# Substitutions in an antibody Fv against an acyl carrier protein

The target was an acyl carrier protein from Aquificota.

Target sequence: MVKVEDIIALIGEIESLKDKVKSLDPSASVYEQGIDSLDMLSVFLAIQEKYGIDIPDEDIPNLTSIKDIVEYINDRKG

Starting Fv, numbered sequentially along each chain: VH: DVQLQESGPSLVKPSQTLSLTCSVTGDSITSRYWSWIRKFPGNRLEYMGYVKLGGRTVYNPSLKSRISITRDTSKNQYYLDLNSVTTEDTATYYCANVLGDYWGQGTLVTVSA VL: DIVLTQSPATLSVTPGNSVSLSCRASQSVSFFLHWYQQKSHESPRLLIKASDIRLSGIPSRFSGSGSGTDFTLSINSVETEDFGMYFCQQSYDRTLTFGGGTKLEIK

In silico complex, binder last:
């Protein structure tokens, strides 16, 4: 089961984002917290690589918080 | 900058629906997660629920059968409907963003026969 | 739901003294614990986010610490404007919850 901490750690491995991760409220929109669409592209690519899943373009608009991402991964893995 | 203002009735009878409006200025309603929070007599706060960027909602499980949060993007407003109220729903109701750095002034709603 | 237990319920202090307010979570919330102040007839005001990040415009006498389940808000040299209610709130879980509050009052 993937946890919030796992996604924070993954984001922290992305050089351009590592200084932002502690302050990212997992229940709020990432787009309110200084992360833009290009940043999130890097995050989604890292998720697909680490967890071996595909994230279709039509699902991306619903993945706007860390908590959304965690739930998505766990639904797809189970 | 971003400002929130609650509006609605101050008195509601038991068994009725409590309906409140939050008017947002200074930002688009679709740019943030927006919430409803209430403060009971005795200074206890309860997080009631919130609406996400695409309109999906998260509700406190204790309220899930009675609560509805909706929005109207053309009016830049979001709403609280709380069904089947009792006197225990008497509280000051606040709208706020989920990050918690913008709050309305609050509106007292009394539920009384 | 994650229950946040704040202690003490009431804290009486003479201005100029320092205090610490406690918040304990029923399970780990990592760093996602926030502190609010609410004075009489005002809306809550966010002071500290993510355990220890003070918001712009908040006096440096306020500081936060902790992670996991045990969190502290410290107020060094309390001023008369600081009296009121203090709440912790967690955002680790999708069901957001508040603590029961601590009332800071003049001794």
């Amino acid at each position: 089961m993937v946890k919030v901490e796992d996604i924070i750690a993954l984001i922290g491995e992305i050089e351009s984002l590592k200084d932002k991760v502690k302050s990212l409220d997992p229940s709020a929109s990432v787009y309110e917290q200084g992360i833009d669409s290009l940043d999130m592209l890097s995050v989604f690519l890292a998720i697909q690589e680490k967890y071996g899943i595909d994230i279709p373009d039509e699902d991306i608009p619903n993945l706007t918080s860390i908590k959304d991402i965690v739930e998505y991964i766990n639904d797809r893995k189970g | 900058d971003v400002q929130l203002q609650e509006s609605g009735p101050s008195l509601v009878k038991p068994s009725q629906t409590l309906s409140l409006t939050c008017s947002v200025t200074g930002d688009s309603i679709t740019s943030r997660y927006w919430s409803w929070i209430r403060k009971f007599p005795g200074n206890r706060l309860e997080y009631m629920g919130y609406v996400k960027l695409g309109g999906r909602t998260v509700y406190n499980p204790s309220l899930k059968s009675r609560i509805s949060i909706t929005r109207d993007t053309s009016k830049n407003q979001y709403y609280l409907d709380l069904n089947s109220v009792t006197t225990e729903d008497t509280a000051t109701y606040y709208c706020a963003n989920v990050l918690g750095d913008y709050w309305g002034q609050g509106t007292l709603v009394t539920v009384s026969a | 739901d994650i229950v946040l237990t704040q202690s003490p319920a009431t804290l009486s202090v003479t201005p100029g003294n320092s205090v610490s307010l406690s918040c304990r979570a029923s399970q780990s919330v990592s760093f996602f614990l926030h502190w609010y102040q609410q004075k009489s007839h005002e809306s809550p005001r966010l002071l500290i986010k993510a355990s220890d990040i003070r918001l712009s415009g908040i006096p440096s006498r306020f500081s936060g610490s902790g992670s996991g389940t045990d969190f502290t808000l410290s107020i060094n040299s309390v001023e008369t404007e600081d009296f009121g209610m203090y709440f912790c709130q967690q955002s680790y879980d999708r069901t957001l919850t508040f603590g029961g509050g601590t009332k800071l009052e003049i001794k």

The structures and binding effects described here, however plausible, were computed and not measured.

## Heavy-chain G54L

With G54L in heavy-chain CDR-H2, the design ranked about level with its parent, the starting Fv. The glycine had no lasting contact with the target, whereas leucine rested against target P61. Elsewhere, light-chain D93 lost its backbone hydrogen bond to target S27, and light-chain R94 stopped packing against target E71. Gain and losses may have cancelled, and the parent was kept.

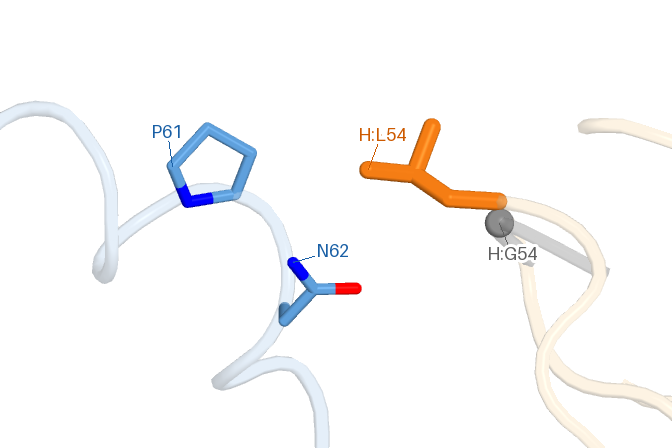
Heavy-chain G54L beside target P61 and N62, with the old side chain in gray, the new one in orange and target residues in blue. Throughout, dashed lines are the polar contacts of just the one model drawn; the discussion ignores those that don't recur across predictions.

## Light-chain D93G

The modelled interface improved with D93G in light-chain CDR-L3. The aspartate's backbone had hydrogen-bonded to target S27, and the glycine's bonded to target K67 instead. Light-chain S91 also gained a backbone bond to K67, while light-chain F32 reached target V4 and heavy-chain V98 reached S27. Glycine's flexibility probably let the loop settle more closely, outweighing the loss of light-chain R94's salt bridge and packing with target E71. This design became the parent.

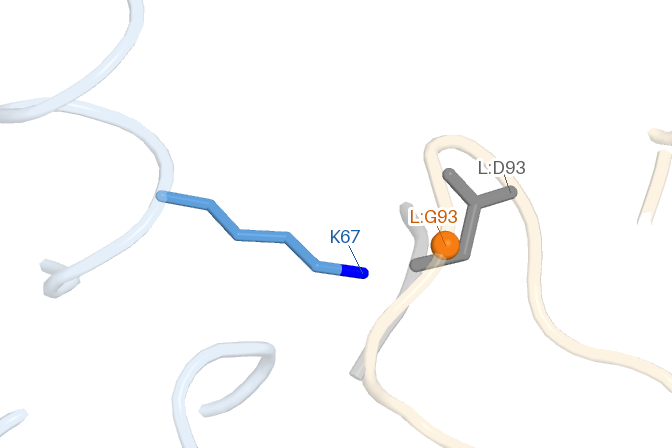
Light-chain D93G with target K67.

## Light-chain G93P

G93P, at the same light-chain position, ranked far lower than the new parent. Proline only grazed target S27 and K67, and the backbone hydrogen bonds to K67 from both this position and light-chain S91 disappeared. Proline has no amide hydrogen and restricts the backbone, so it probably could not follow the path glycine allowed. G93 stayed.

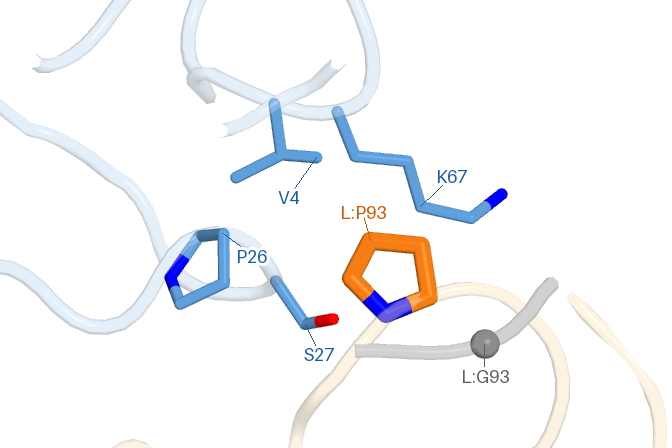
Light-chain G93P with target V4, P26, S27 and K67.

## Heavy-chain S31N

The predicted effect of S31N in heavy-chain CDR-H1 was neutral. Serine and asparagine alike only brushed target E32, so the longer polar side chain apparently found no partner. The substitution was not carried forward.

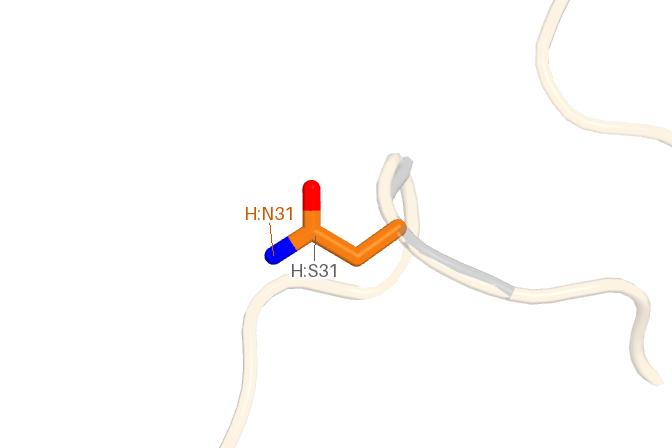
Heavy-chain S31N, with no target residue near enough to be drawn.

## Light-chain S91L

The calculation strongly disfavored S91L in light-chain CDR-L3. Leucine kept the backbone hydrogen bonds to target S27 and K67 but could not replace serine's bond to target D25, and neighboring light-chain Y92 lost contact with target V4. A bulky nonpolar group beside a carboxylate probably both crowded the site and deprived the charge of a partner. Serine was retained.

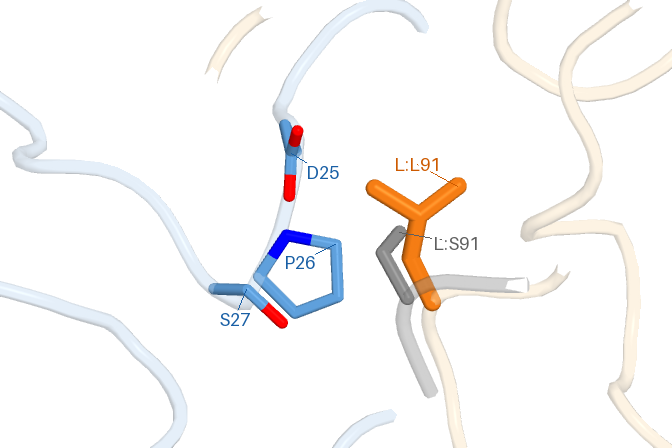
Light-chain S91L with target D25, P26 and S27.

## Heavy-chain V98G

V98G in heavy-chain CDR-H3 made the modelled interface deteriorate sharply. Valine had lain against target S27 and A28, whereas glycine scarcely reached A28 and E32. Target D25 also lost its packing with heavy-chain L99 and its hydrogen bond with light-chain H34. New contact between heavy-chain K52 and target D68 did not compensate. Valine, which was kept, seemed both to fill space and to position its neighbors.

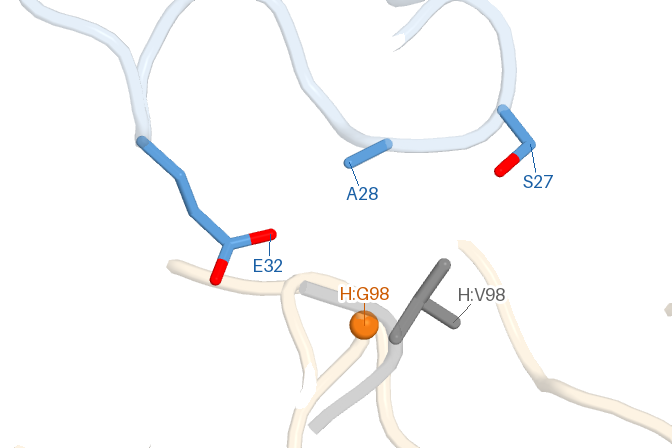
Heavy-chain V98G with target S27, A28 and E32.

## Heavy-chain S31G

Heavy-chain S31G left the ranking essentially unchanged. Serine had been only marginally in touch with target E32, and glycine was similarly marginal with S29 and E32. Heavy-chain D101 came near the like-charged E32 at no evident cost. Together with S31N, this suggested that the side chain here contributed little, and the parent stood.

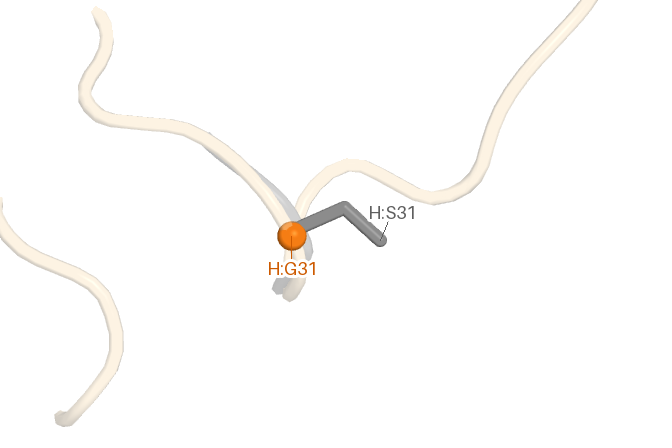
Heavy-chain S31G, with no target residue within drawing range.

## Heavy-chain R56W

The design carrying R56W in heavy-chain CDR-H2 ranked lower. In the parent, arginine lay against target N62, hydrogen-bonded to its backbone and formed a salt bridge with target D68. Tryptophan preserved only the packing with N62. A large aromatic surface appeared to be a poor exchange for charge and hydrogen bonding on this polar patch, and arginine remained.

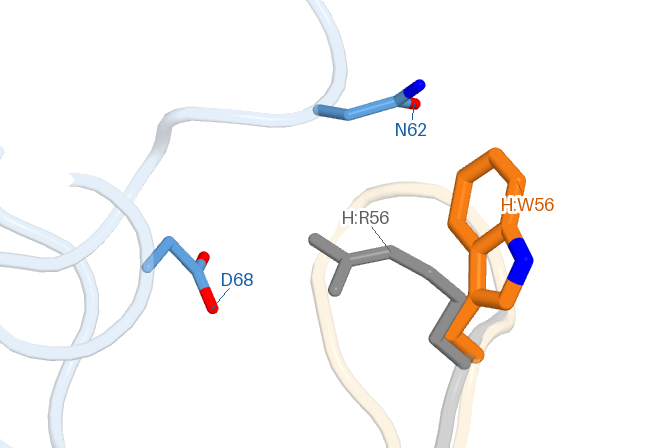
Heavy-chain R56W with target N62 and D68.

## Heavy-chain R32K

R32K in heavy-chain CDR-H1 was neither favored nor disfavored by the calculation. Arginine had both packed against target E32 and formed a salt bridge with it, while lysine kept just the packing. Either the bridge mattered little or a nearby positive charge was enough. The substitution was not adopted.

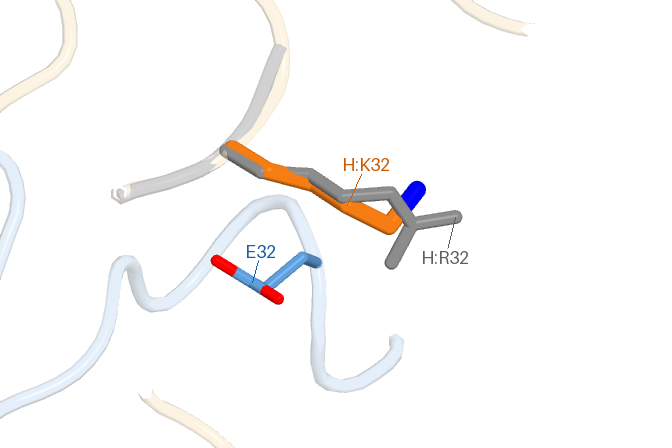
Heavy-chain R32K with target E32.

## Light-chain S30K

For S30K in light-chain CDR-L1, the predicted effect was strongly negative. Serine had sat against target E5, which might seem a natural partner for lysine, but the variant could not be placed on the target with confidence. Crowding or repulsion from nearby target K3 was possible, although no reliable contacts were available to explain the result. Serine stayed.

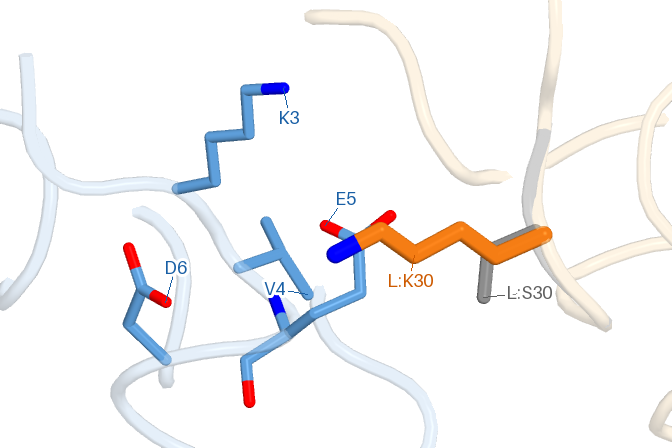
Light-chain S30K, overlaid on the parent's pose, with target K3, V4, E5 and D6.

## Light-chain F31Y

F31Y in light-chain CDR-L1 was favored by the calculation. Phenylalanine had no persistent target contact in the parent, and tyrosine made only glancing ones with target I8, V21 and K22. The clearer change was a salt bridge between light-chain D52 and K22, present in the starting Fv and now recovered. The added hydroxyl may have suited this partly exposed edge and helped orient K22, but tyrosine's own contacts explained little. This design, carrying light-chain F31Y/D93G, became the parent.

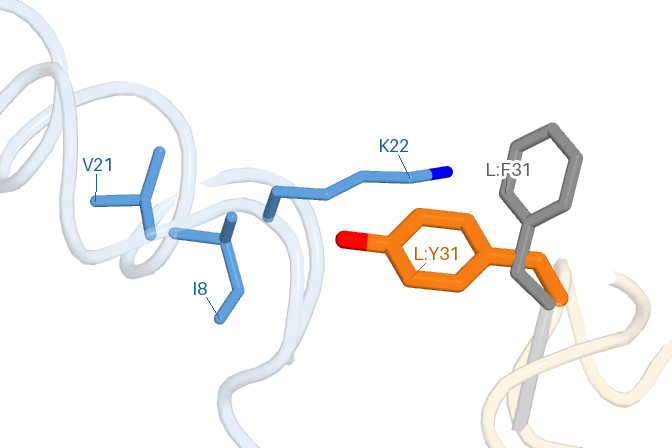
Light-chain F31Y with target I8, V21 and K22.

## Light-chain I53P

With I53P in light-chain CDR-L2, the modelled interface deteriorated. Isoleucine had leaned on target S23, and proline made no consistent contact. Light-chain K49 gained packing and a salt bridge with target D25, but light-chain H34 lost its hydrogen bond to D25 and light-chain D52 its bridge to target K22. Proline may have reshaped the loop at a cost the new charge pair could not repay. Isoleucine was kept.

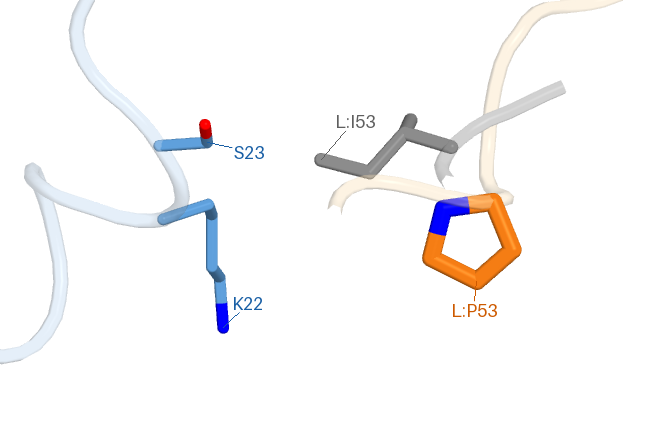
Light-chain I53P with target K22 and S23.

## Heavy-chain L99K

L99K in heavy-chain CDR-H3 ranked below the parent. Leucine had spanned target D25, A28, E32 and Q33, whereas lysine contacted only E32, hydrogen-bonding to its backbone. Heavy-chain N97 also bonded to E32, but heavy-chain D101 came near that like charge. The light-chain H34 bond to D25 and the light-chain D52 bridge to target K22 were lost. Despite the acidic surroundings, broad nonpolar packing seemed more useful than a positive charge, and leucine stayed.

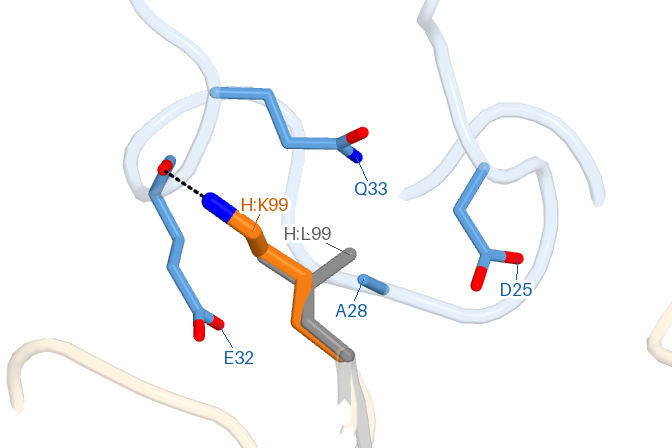
Heavy-chain L99K with target D25, A28, E32 and Q33.

## Heavy-chain L99P

Heavy-chain L99P had a large negative predicted effect. Proline kept contact with target D25 but gave up A28, E32 and Q33, and heavy-chain Y33 lost its backbone hydrogen bond to E32. Nonpolar character alone was apparently insufficient, since proline lacked leucine's reach and may also have distorted CDR-H3. The parent was unchanged.

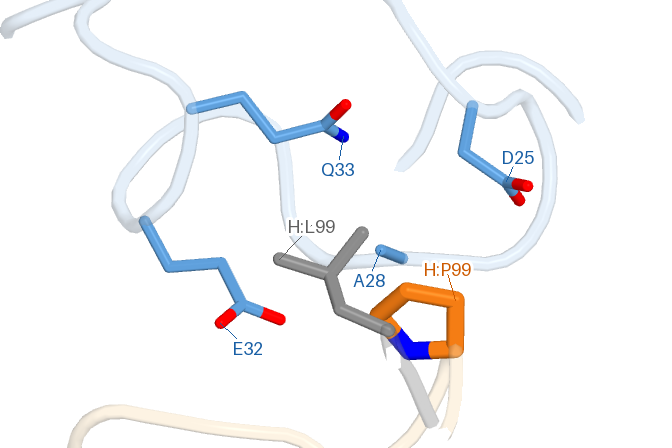
Heavy-chain L99P with target D25, A28, E32 and Q33.

## Light-chain Y92K

Y92K in light-chain CDR-L3 was heavily disfavored by the calculation. Tyrosine had covered target V4 and E5, hydrogen-bonded to E5 and made a backbone bond to target K67. The lysine variant yielded no trustworthy pose, so its contacts were unknown. Losing the ring while adding a positive charge near target K3 and K67 was a plausible cause. Tyrosine was retained.

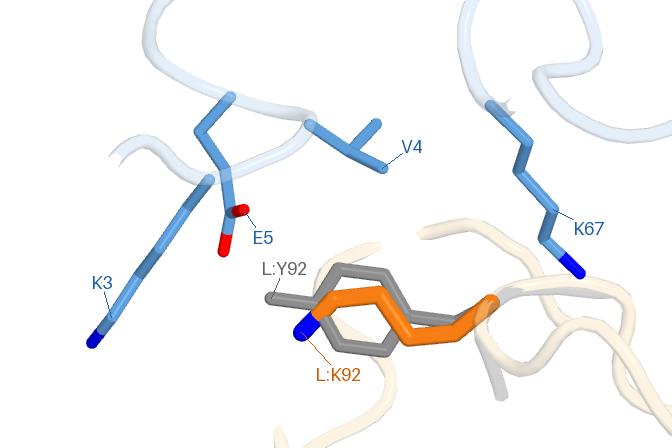
Light-chain Y92K, overlaid on the parent's pose, with target K3, V4, E5 and K67.

## Heavy-chain Y33I

Y33I in heavy-chain CDR-H1 ranked far below the parent. Tyrosine had stretched across target S27, A28, S29, T64 and S65. It hydrogen-bonded to target T64, D68 and the backbone of S65, and its own backbone bonded to target E32. Isoleucine retained only packing with A28 and S29. The ring and hydroxyl probably linked these target loops in a way a shorter aliphatic side chain could not, and tyrosine stayed.

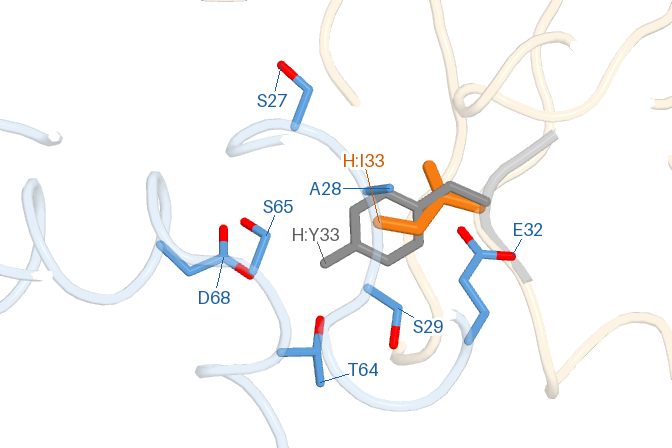
Heavy-chain Y33I with target S27, A28, S29, E32, T64, S65 and D68.

## The final design

The best design carried light-chain F31Y/D93G and an unchanged heavy chain. It ranked far higher than the starting Fv, and its interface was predicted with confidence.

Final sequence: VH: DVQLQESGPSLVKPSQTLSLTCSVTGDSITSRYWSWIRKFPGNRLEYMGYVKLGGRTVYNPSLKSRISITRDTSKNQYYLDLNSVTTEDTATYYCANVLGDYWGQGTLVTVSA VL: DIVLTQSPATLSVTPGNSVSLSCRASQSVSYFLHWYQQKSHESPRLLIKASDIRLSGIPSRFSGSGSGTDFTLSINSVETEDFGMYFCQQSYGRTLTFGGGTKLEIK

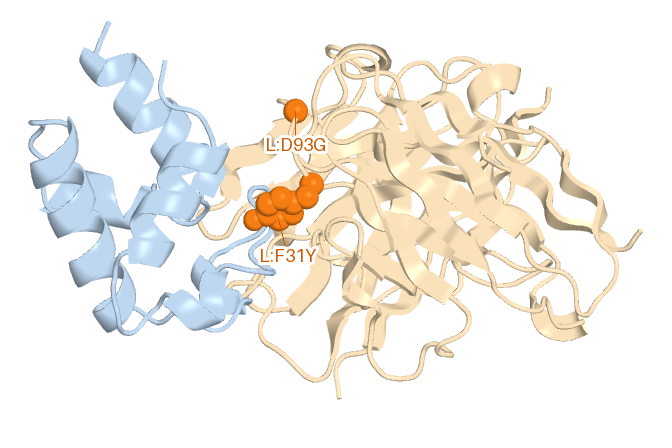
The whole final complex, with the target in pale blue, the binder in pale orange and side chains that differ from the start as orange spheres.

## What the target wants from a binder

The predictions favored close coverage of the target loop from D25 to S29. This took a small hydrogen-bonding residue at light-chain 91, branched nonpolar side chains at heavy-chain 98 and 99, and tyrosine at heavy-chain 33, reaching on to target T64, S65 and D68. The light-chain H34 bond to target D25 was lost in several lower-ranked designs, though H34 itself was never substituted.

Around target V4, E5 and K67, the calculation preferred serine at light-chain 30, tyrosine at 92 and flexible glycine at 93. Near target K22 and S23, it favored tyrosine at light-chain 31 and isoleucine at 53, and near target N62 and D68, arginine at heavy-chain 56. Heavy-chain 31, 32 and 54 tolerated the substitutions tried without gaining from them.

The predictions argued against proline at light-chain 53 and 93 or heavy-chain 99, against bulk at light-chain 91, and against trimming heavy-chain 33 or 98. They also disfavored lysine at light-chain 30 and 92 and heavy-chain 99, even though each lay beside an acidic target residue.